Interviewer: The target is a pyridoxamine 5'-phosphate oxidase family protein from an unclassified Synechococcus.

Target sequence: MSAQEKLKALLEGQPVASLAVLDHGSPAVSLVPFVVQWDPLRFAIVISDLSSHTQALRADPRASLLIHEPPTPGDPRSNHALPRVMVSGKAQFLSRKEAQAQGFEALYRAKYEIAEMILGLADFHFCQITPTGGSFIQGFGQAFRLSGPNLDQLEHLGRS

Starting binder: SDDDEKIDRGVERFMEYAYDAVDDARSHEAAIILAQRFKDRIKEQAGKNKEKRKMAKRIIRRLEELLERLKSQ

Computed backbone of the complex, before any changes:
């Protein structure tokens, strides 16, 4: 598999992202389910008005996502070399009509068993995150800066 | 059994999500409201399917326990 194919598999395959936001200027981190669209790459999360990260993103749309493979059970070395992607981006809240038109609602229902329950709650909103840049770390000294509309233009970092 | 094991996994996946959402609530009262909304939504969906009713009963019991802890704080 190419590095681009591994990046795509990671972004599509992982169940949660770590979301970093600015809460009154201070960094705050939470775990969120997410879905991905391509051409161009866009992320969507579904978050409640009752959550602090929702209020933070409405006040300051800057966000980062960390998406990584879990450690392999029974292999303590896996804690040190997890394939992972870090994405910087900007948040934009979508109406349900917009999220449906973009295909995010269908992707969320396909990916998460809980989707039917969550989407029936009026205080949960789709929030799109549009990437502005990122990095991909495969582990073992393989790291890339990401660019382009699908973050699939990889520039190898380190040793050169 | 396989059916009981699958139901237990589904309950645990939902409760993990619910705990994370409650922990991310912007206030103690918001946490209580959110947990109550999850409970009400689960009851609404459960009446449609026998397997879902069994899973829902377990989830509702877990959410009632969560609500009791939140309200006692």
């Amino acid at each position: 598999m190419s590095a681009q194919e591994k990046l795509k598999a990671l972004l599509e395959g992982q169940p949660v992202a770590s979301l970093a936001v600015l809460d009154h200027g201070s960094p705050a981190v939470s775990l969120v389910p997410f879905v991905v669209q391509w051409d161009p790459l866009r992320f969507a999360i579904v978050i409640s008005d009752l959550s602090s990260h929702t209020q933070a993103l409405r006040a300051d749309p800057r966000a980062s996502l960390l998406i990584h493979e879990p450690p392999t059970p029974g292999d303590p070395r896996s804690n040190h070399a997890l394939p992972r992607v870090m994405v910087s981006g900007k948040a934009q809240f979508l109406s349900r009509k917009e999220a449906q038109a973009q295909g995010f609602e269908a992707l969320y229902r396909a990916k998460y068993e809980i989707a039917e329950m969550i989407l029936g709650l009026a205080d949960f909103h789709f929030c799109q995150i549009t990437p502005t840049g990122g990095s991909f770390i495969q582990g073992f000294g393989q790291a890339f800066r990401l660019s382009g509309p699908n973050l699939d233009q990889l520039e190898h970092l380190g040793r050169s | 059994s396989d059916d009981d094991e699958k139901i237990d996994r589904g309950v645990e996946r939902f409760m993990e999500y619910a705990y994370d959402a409650v922990d991310d609530a912007r206030s103690h009262e918001a946490a209580i409201i959110l947990a109550q909304r999850f409970k009400d939504r689960i009851k609404e969906q459960a009446g449609k399917n026998k397997e879902k009713r069994k899973m829902a009963k377990r989830i509702i019991r877990r959410l009632e326990e969560l609500l009791e802890r939140l309200k006692s704080q």

Designer: All structures and binding effects here are computed, not measured, and may be mistaken.

Interviewer: The first mutant changes the binder's R to V at position 26, A to H at 30 and R to Y at 37. What happens?

Designer: Loop residue R26 hydrogen-bonds to the backbone of target D49 and L50. In helix 2, A30 rests against that L50 and R37 forms a salt bridge with target D123. The mutant is predicted to bind much more weakly. It has no reliable placement, so the cause is unclear.

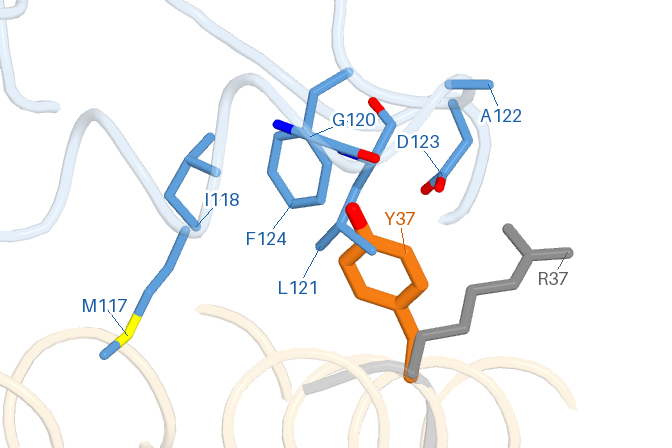
R to Y at position 37, overlaid on the earlier pose near target L121, D123 and F124, with the old side chain gray, the new orange and the target blue. Here and below, any dashes link polar atoms that lie close in one sampled model; some don't hold up in repeat predictions, and the text doesn't count them.

Interviewer: What about D to A at position 20 and A to L at 25?

Designer: D20, in helix 1, has no steady contact, and A25 grazes the target's L50–S52 stretch. Predicted binding is far weaker, with no trustworthy pose. Leucine may be too bulky for this loop.

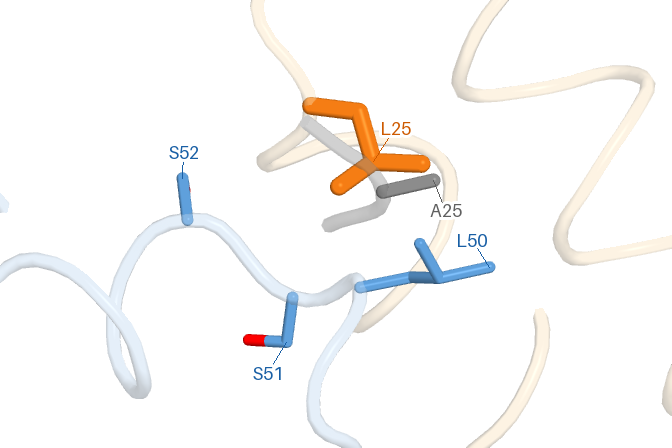
A to L at position 25, beside target L50, S51 and S52.

Interviewer: And Y to K at position 17, D to N at 20 and A to D at 25?

Designer: Y17, in helix 1, lies against target P33, I114 and I118, while the other two contribute little contact. Again the prediction is much weaker binding and an uncertain pose. A charged lysine probably suits that hydrophobic patch poorly.

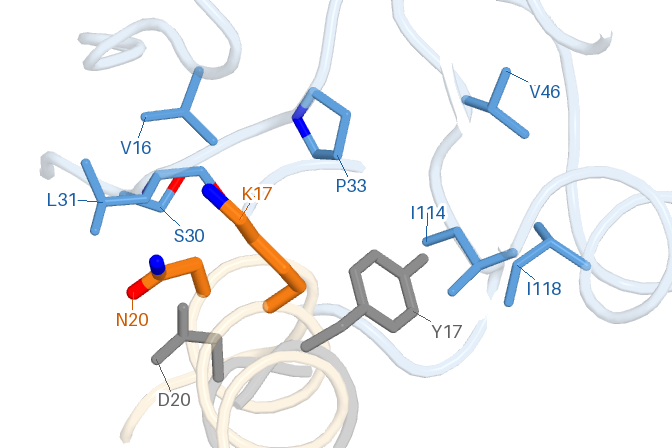
Y to K at position 17 and D to N at 20, overlaid on the earlier pose near target L31, P33, I114 and I118.

Interviewer: Suppose R goes to E at position 26 and R to F at 37?

Designer: Those arginines meet target D49 and L50, and D123, respectively. The mutant is expected to bind far more weakly, and cannot be placed confidently. Losing two positive charges near acidic target residues could be why.

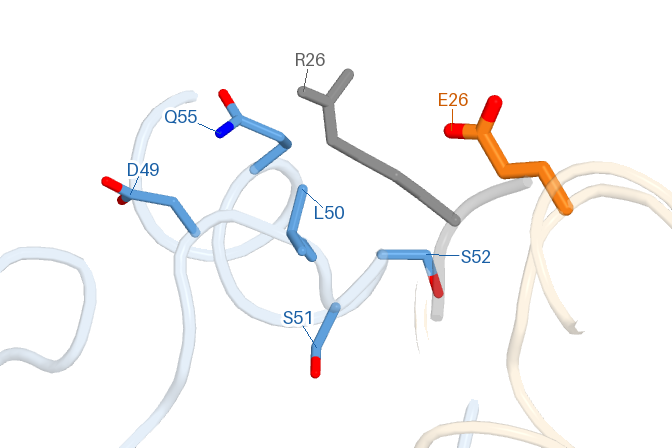
R to E at position 26, near target D49, L50 and S52.

Interviewer: How about D to T at position 20, R to M at 41 and Q to M at 45?

Designer: D20 has no steady partner. In helix 2, R41 hydrogen-bonds to the backbone of target E116 and M117, which Q45 only brushes. This one is predicted to bind more weakly. T20 skims target L31 and both methionines touch M117, but that apparently cannot replace the arginine's hydrogen bonds.

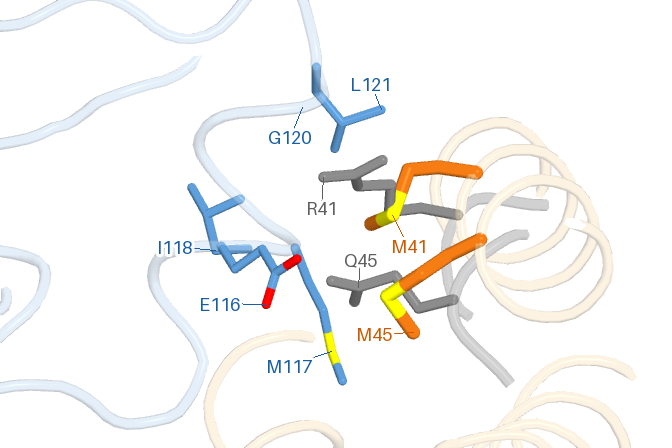
R to M at position 41 and Q to M at 45, by target E116, M117 and L121.

Interviewer: What of Y to F at position 17, D to N at 20 and D to N at 24?

Designer: Y17 covers the target's P33 patch, D20 is unengaged, and D24 hydrogen-bonds with target S52 and touches H53. Tighter binding is predicted, so this becomes the working design. F17 also reaches target F124, N20 bonds to the backbone of target L31, and N24 keeps the old contacts. Unlike aspartate, asparagine can donate a side-chain hydrogen bond, which may help, though no single change can take the credit.

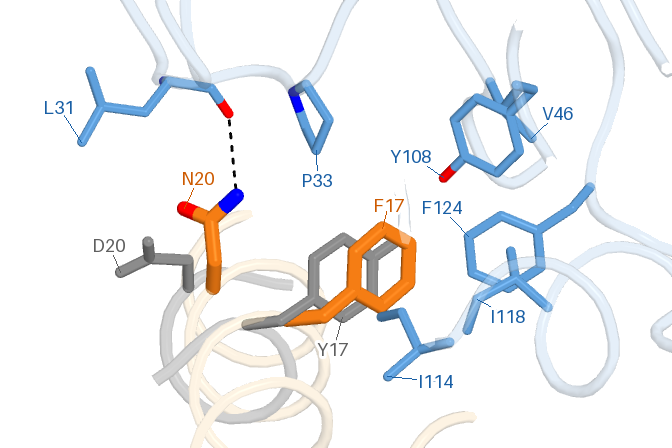
Y to F at position 17 and D to N at 20, among target L31, P33, I114, I118 and F124.

Interviewer: Now A to M at position 21, R to P at 26 and R to K at 41?

Designer: A21 grazes target S51 and F124, and both arginines bond to target backbone. The mutant is predicted to bind much more weakly than the working design, without a dependable pose. Proline lacks a backbone NH, which might disrupt the pairing with target L50.

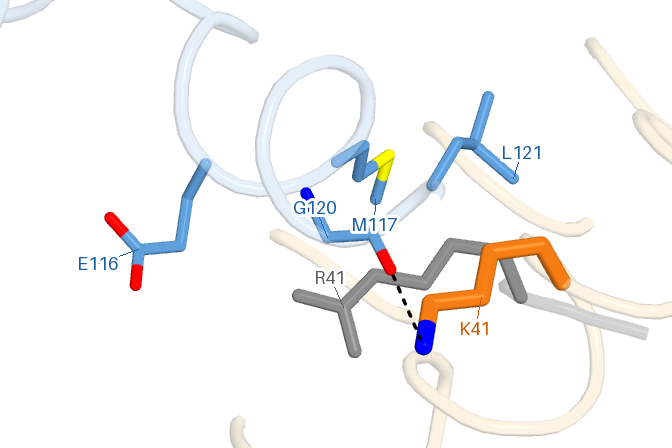
R to K at position 41, near target E116, M117, G120 and L121.

Interviewer: And R to I at position 26, R to E at 41 and I to F at 42?

Designer: R26 bonds to target D49 and L50, R41 to E116 and M117, and I42 touches M117. Modelled binding is far weaker. I26 keeps the L50 backbone bond and F42 still meets M117, but the bonds to D49, E116 and M117 vanish, a likely cost.

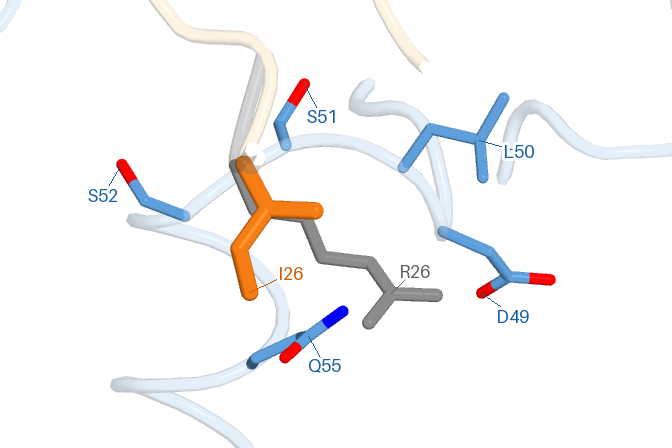
R to I at position 26, alongside target D49, L50 and Q55.

Interviewer: What if R to I at position 26 comes with R to E at 13 and F to A at 38?

Designer: R26 holds the target's D49–L50 backbone, R13 brushes target E113 and I114, and F38 sits against target L121 and F124. This is expected to bind much more weakly. E13 gains backbone bonds but lies near the like-charged E113, I26 loses D49, and A38 hardly reaches L121. Repulsion and lost packing probably both contribute.

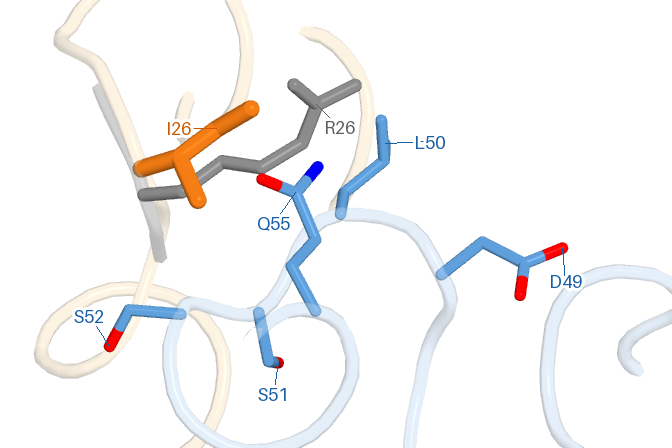
R to I at position 26, facing target D49 through S52 and Q55.

Interviewer: Take N to K at position 24, L to V at 34 and M to F at 55.

Designer: N24 bonds with target S52, L34 rests on target L50 and F124, and M55, in helix 3, skims target M117. Binding is predicted to be far weaker, and the pose shifts. F55 meets target E113 and I114, but K24 merely touches S52 and V34 loses steady contact, suggesting two anchors have slipped.

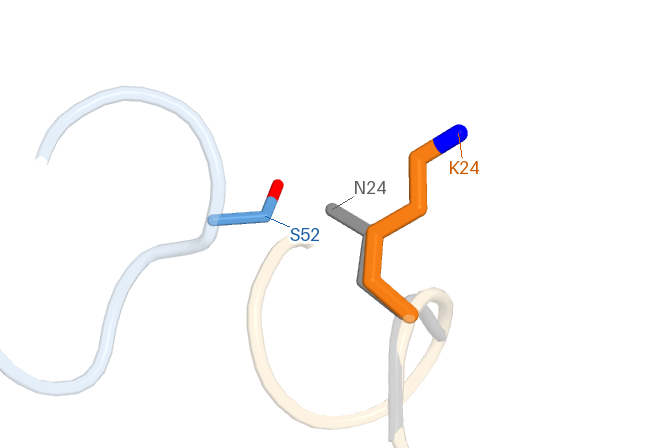
N to K at position 24 near target S52, with the old binder overlaid on the new pose.

Interviewer: How do A to E at position 21, R to K at 37 and I to T at 42 fare?

Designer: A21 is just within reach of target S51 and F124, R37 pairs with target D123, and I42 touches target M117. The mutant is predicted to bind more tightly and becomes the working design. E21 lies against F124, and K37 keeps the salt bridge while adding target L50. Those gains may outweigh T42 leaving M117, F17 leaving F124 and binder F14 leaving target I114.

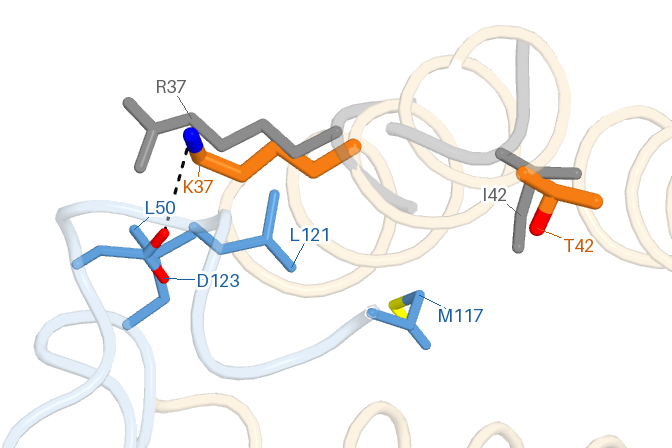
R to K at position 37 and I to T at 42, with target L50, M117 and D123.

Interviewer: What about R to K at position 13, N to F at 20 and N to H at 24?

Designer: Here R13 forms a salt bridge with target E113, while the asparagines bond to target L31 and S52. Much weaker binding is predicted. H24 preserves the S52 bonds, but K13 loses its partner and F20 only leans on L31. Those two polar losses may explain it.

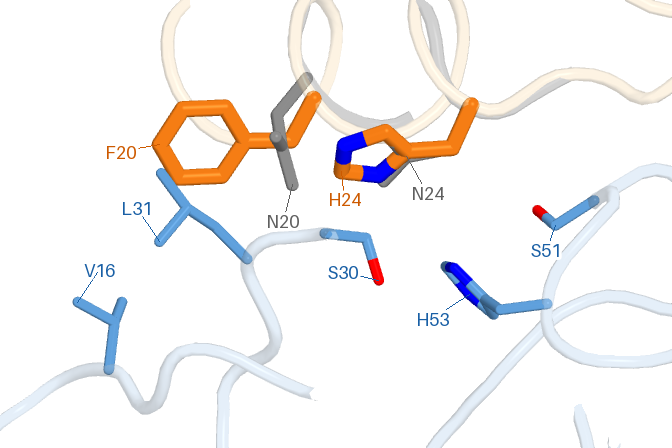
N to H at position 24 and N to F at 20, near target S30, L31 and H53.

Interviewer: And N to I at position 20, R to L at 26 and R to L at 41?

Designer: All three side chains sit at hydrogen bonds to target backbone: L31, D49, and E116 with M117, respectively. The mutant is expected to bind far more weakly. The leucines keep much of the packing and I20 grazes L31, but those bonds are gone, so hydrophobic contact alone seems insufficient.

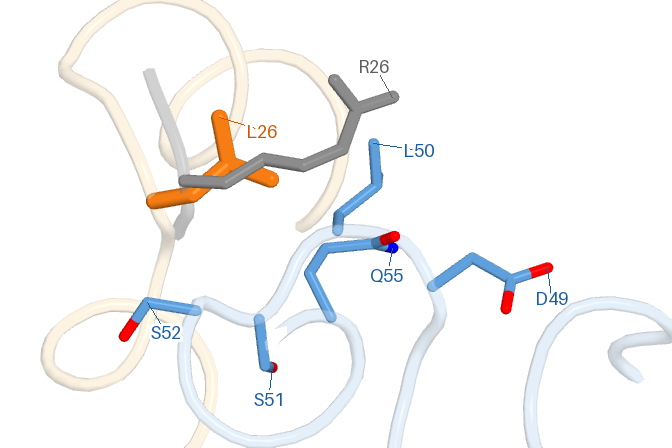
R to L at position 26, beside target D49, L50 and S52.

Interviewer: Then N to F at position 20, L to A at 34 and Q to N at 45?

Designer: N20 bonds to target L31, L34 spans target L50 and F124, and Q45 touches target M117. Predicted binding is much weaker. F20 trades its hydrogen bond for contact with target V16, L31 and P33. A34 and N45 barely reach their partners, and binder F38 leaves F124, so the hydrophobic core of the interface probably loosens.

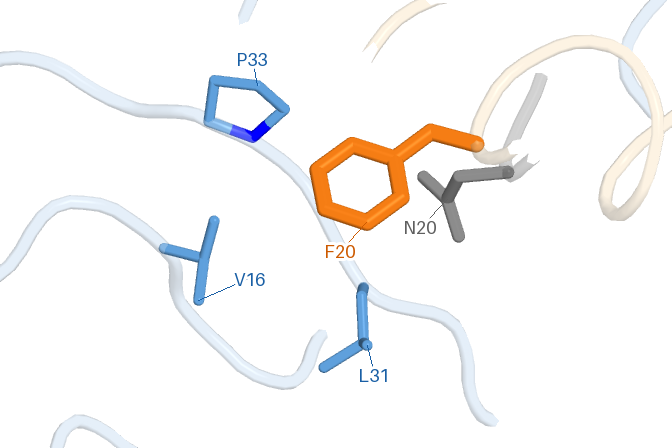
N to F at position 20, against target V16, L31 and P33.

Interviewer: What happens with F to N at position 14 and L to E at 34?

Designer: F14 lies on target M117, and L34 on target L50 and F124. The pair is predicted to bind far more weakly. N14 shifts to target I114, while E34 keeps the leucine's neighbours and bonds to target S48. That bond is unlikely to repay placing a charge among hydrophobic groups.

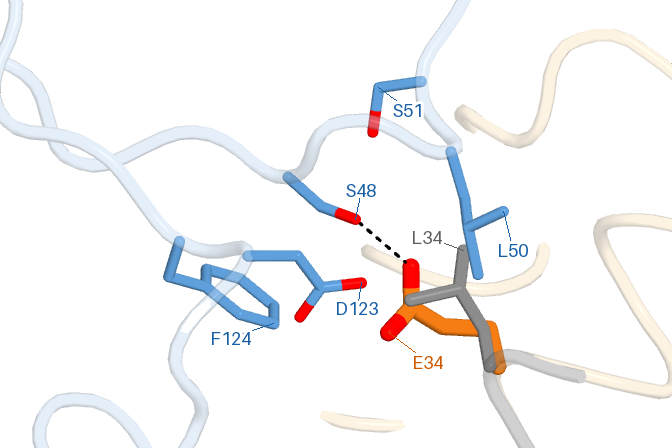
L to E at position 34, among target S48, L50 and F124.

Interviewer: And Q to L at position 45 with I to M at 59?

Designer: Q45 touches target M117, and I59, in helix 3, has no steady target contact. The prediction is tighter binding, making this the working design. L45 stays on M117, and M59 just reaches it. The contacts change little, but more hydrophobic surroundings may suit the target's methionine.

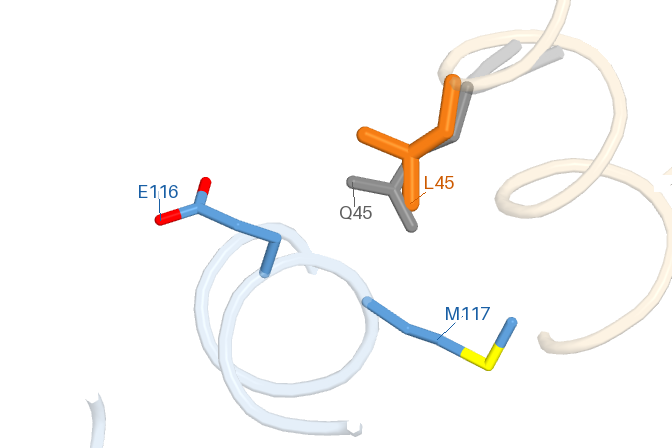
Q to L at position 45, next to target E116 and M117.

Interviewer: How about E to L at position 21, N to H at 24 and F to W at 38?

Designer: E21 touches target F124, N24 holds target S52, and F38 contacts target M117, L121 and F124. This mutant is expected to bind much more weakly. L21 keeps F124, but H24 loses one S52 bond and W38 moves toward target I114 and I118. Binder L34 also leaves F124, so tryptophan may be too large here.

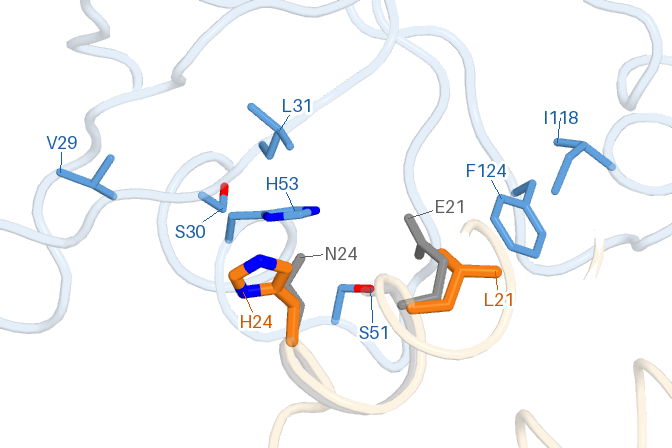
N to H at position 24 and E to L at 21, near target S30, H53 and F124.

Interviewer: And F to Y at position 38, R to L at 41 and L to I at 45?

Designer: All three touch target M117, with F38 also on L121 and F124 and R41 bonding to target backbone. Far weaker binding is predicted. I45 keeps M117, but Y38 leaves both it and F124, and L41 cannot make the arginine's bonds. Either loss could be responsible.

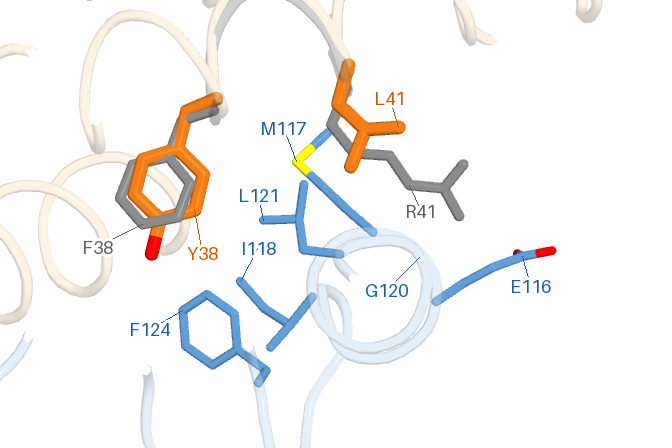
R to L at position 41 and F to Y at 38, around target M117, L121 and F124.

Interviewer: Which design comes out best overall?

Designer: The working design, which is predicted to bind much more tightly than the start, in a confidently modelled pose. It carries F17, N20, E21, N24, K37, T42, L45 and M59.

Final binder: SDDDEKIDRGVERFMEFAYNEVDNARSHEAAIILAQKFKDRTKELAGKNKEKRKMAKRMIRRLEELLERLKSQ

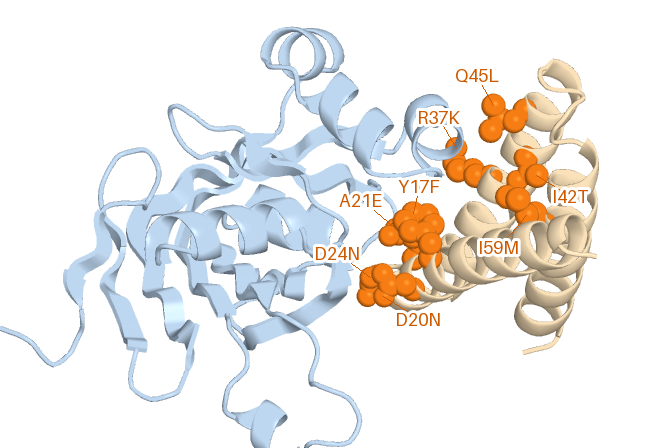
The final complex, with the target pale blue, the binder pale orange and side chains that differ from the start as orange spheres.

Interviewer: So what does this target want from a binder?

Designer: The predictions favor hydrophobic packing combined with specific polar contacts. Binder F17 covers target P33, I114 and I118. A30, I33 and L34 gather on target L50, L34 and F38 meet F124, and F14, F38 and L45 surround M117.

For polar contacts, they favor binder N20 at the backbone of target L31, N24 at S52, R26 along L50, and R41 at the backbone of E116 and M117. Positive side chains at binder positions 13 and 37 pair with target E113 and D123.

They disfavor replacing R26 or R41, putting charge at 17 or 34, shrinking L34, resizing F38, and swapping N20 or N24 for bulkier residues. Since the changes come in groups, each single-position preference remains an inference.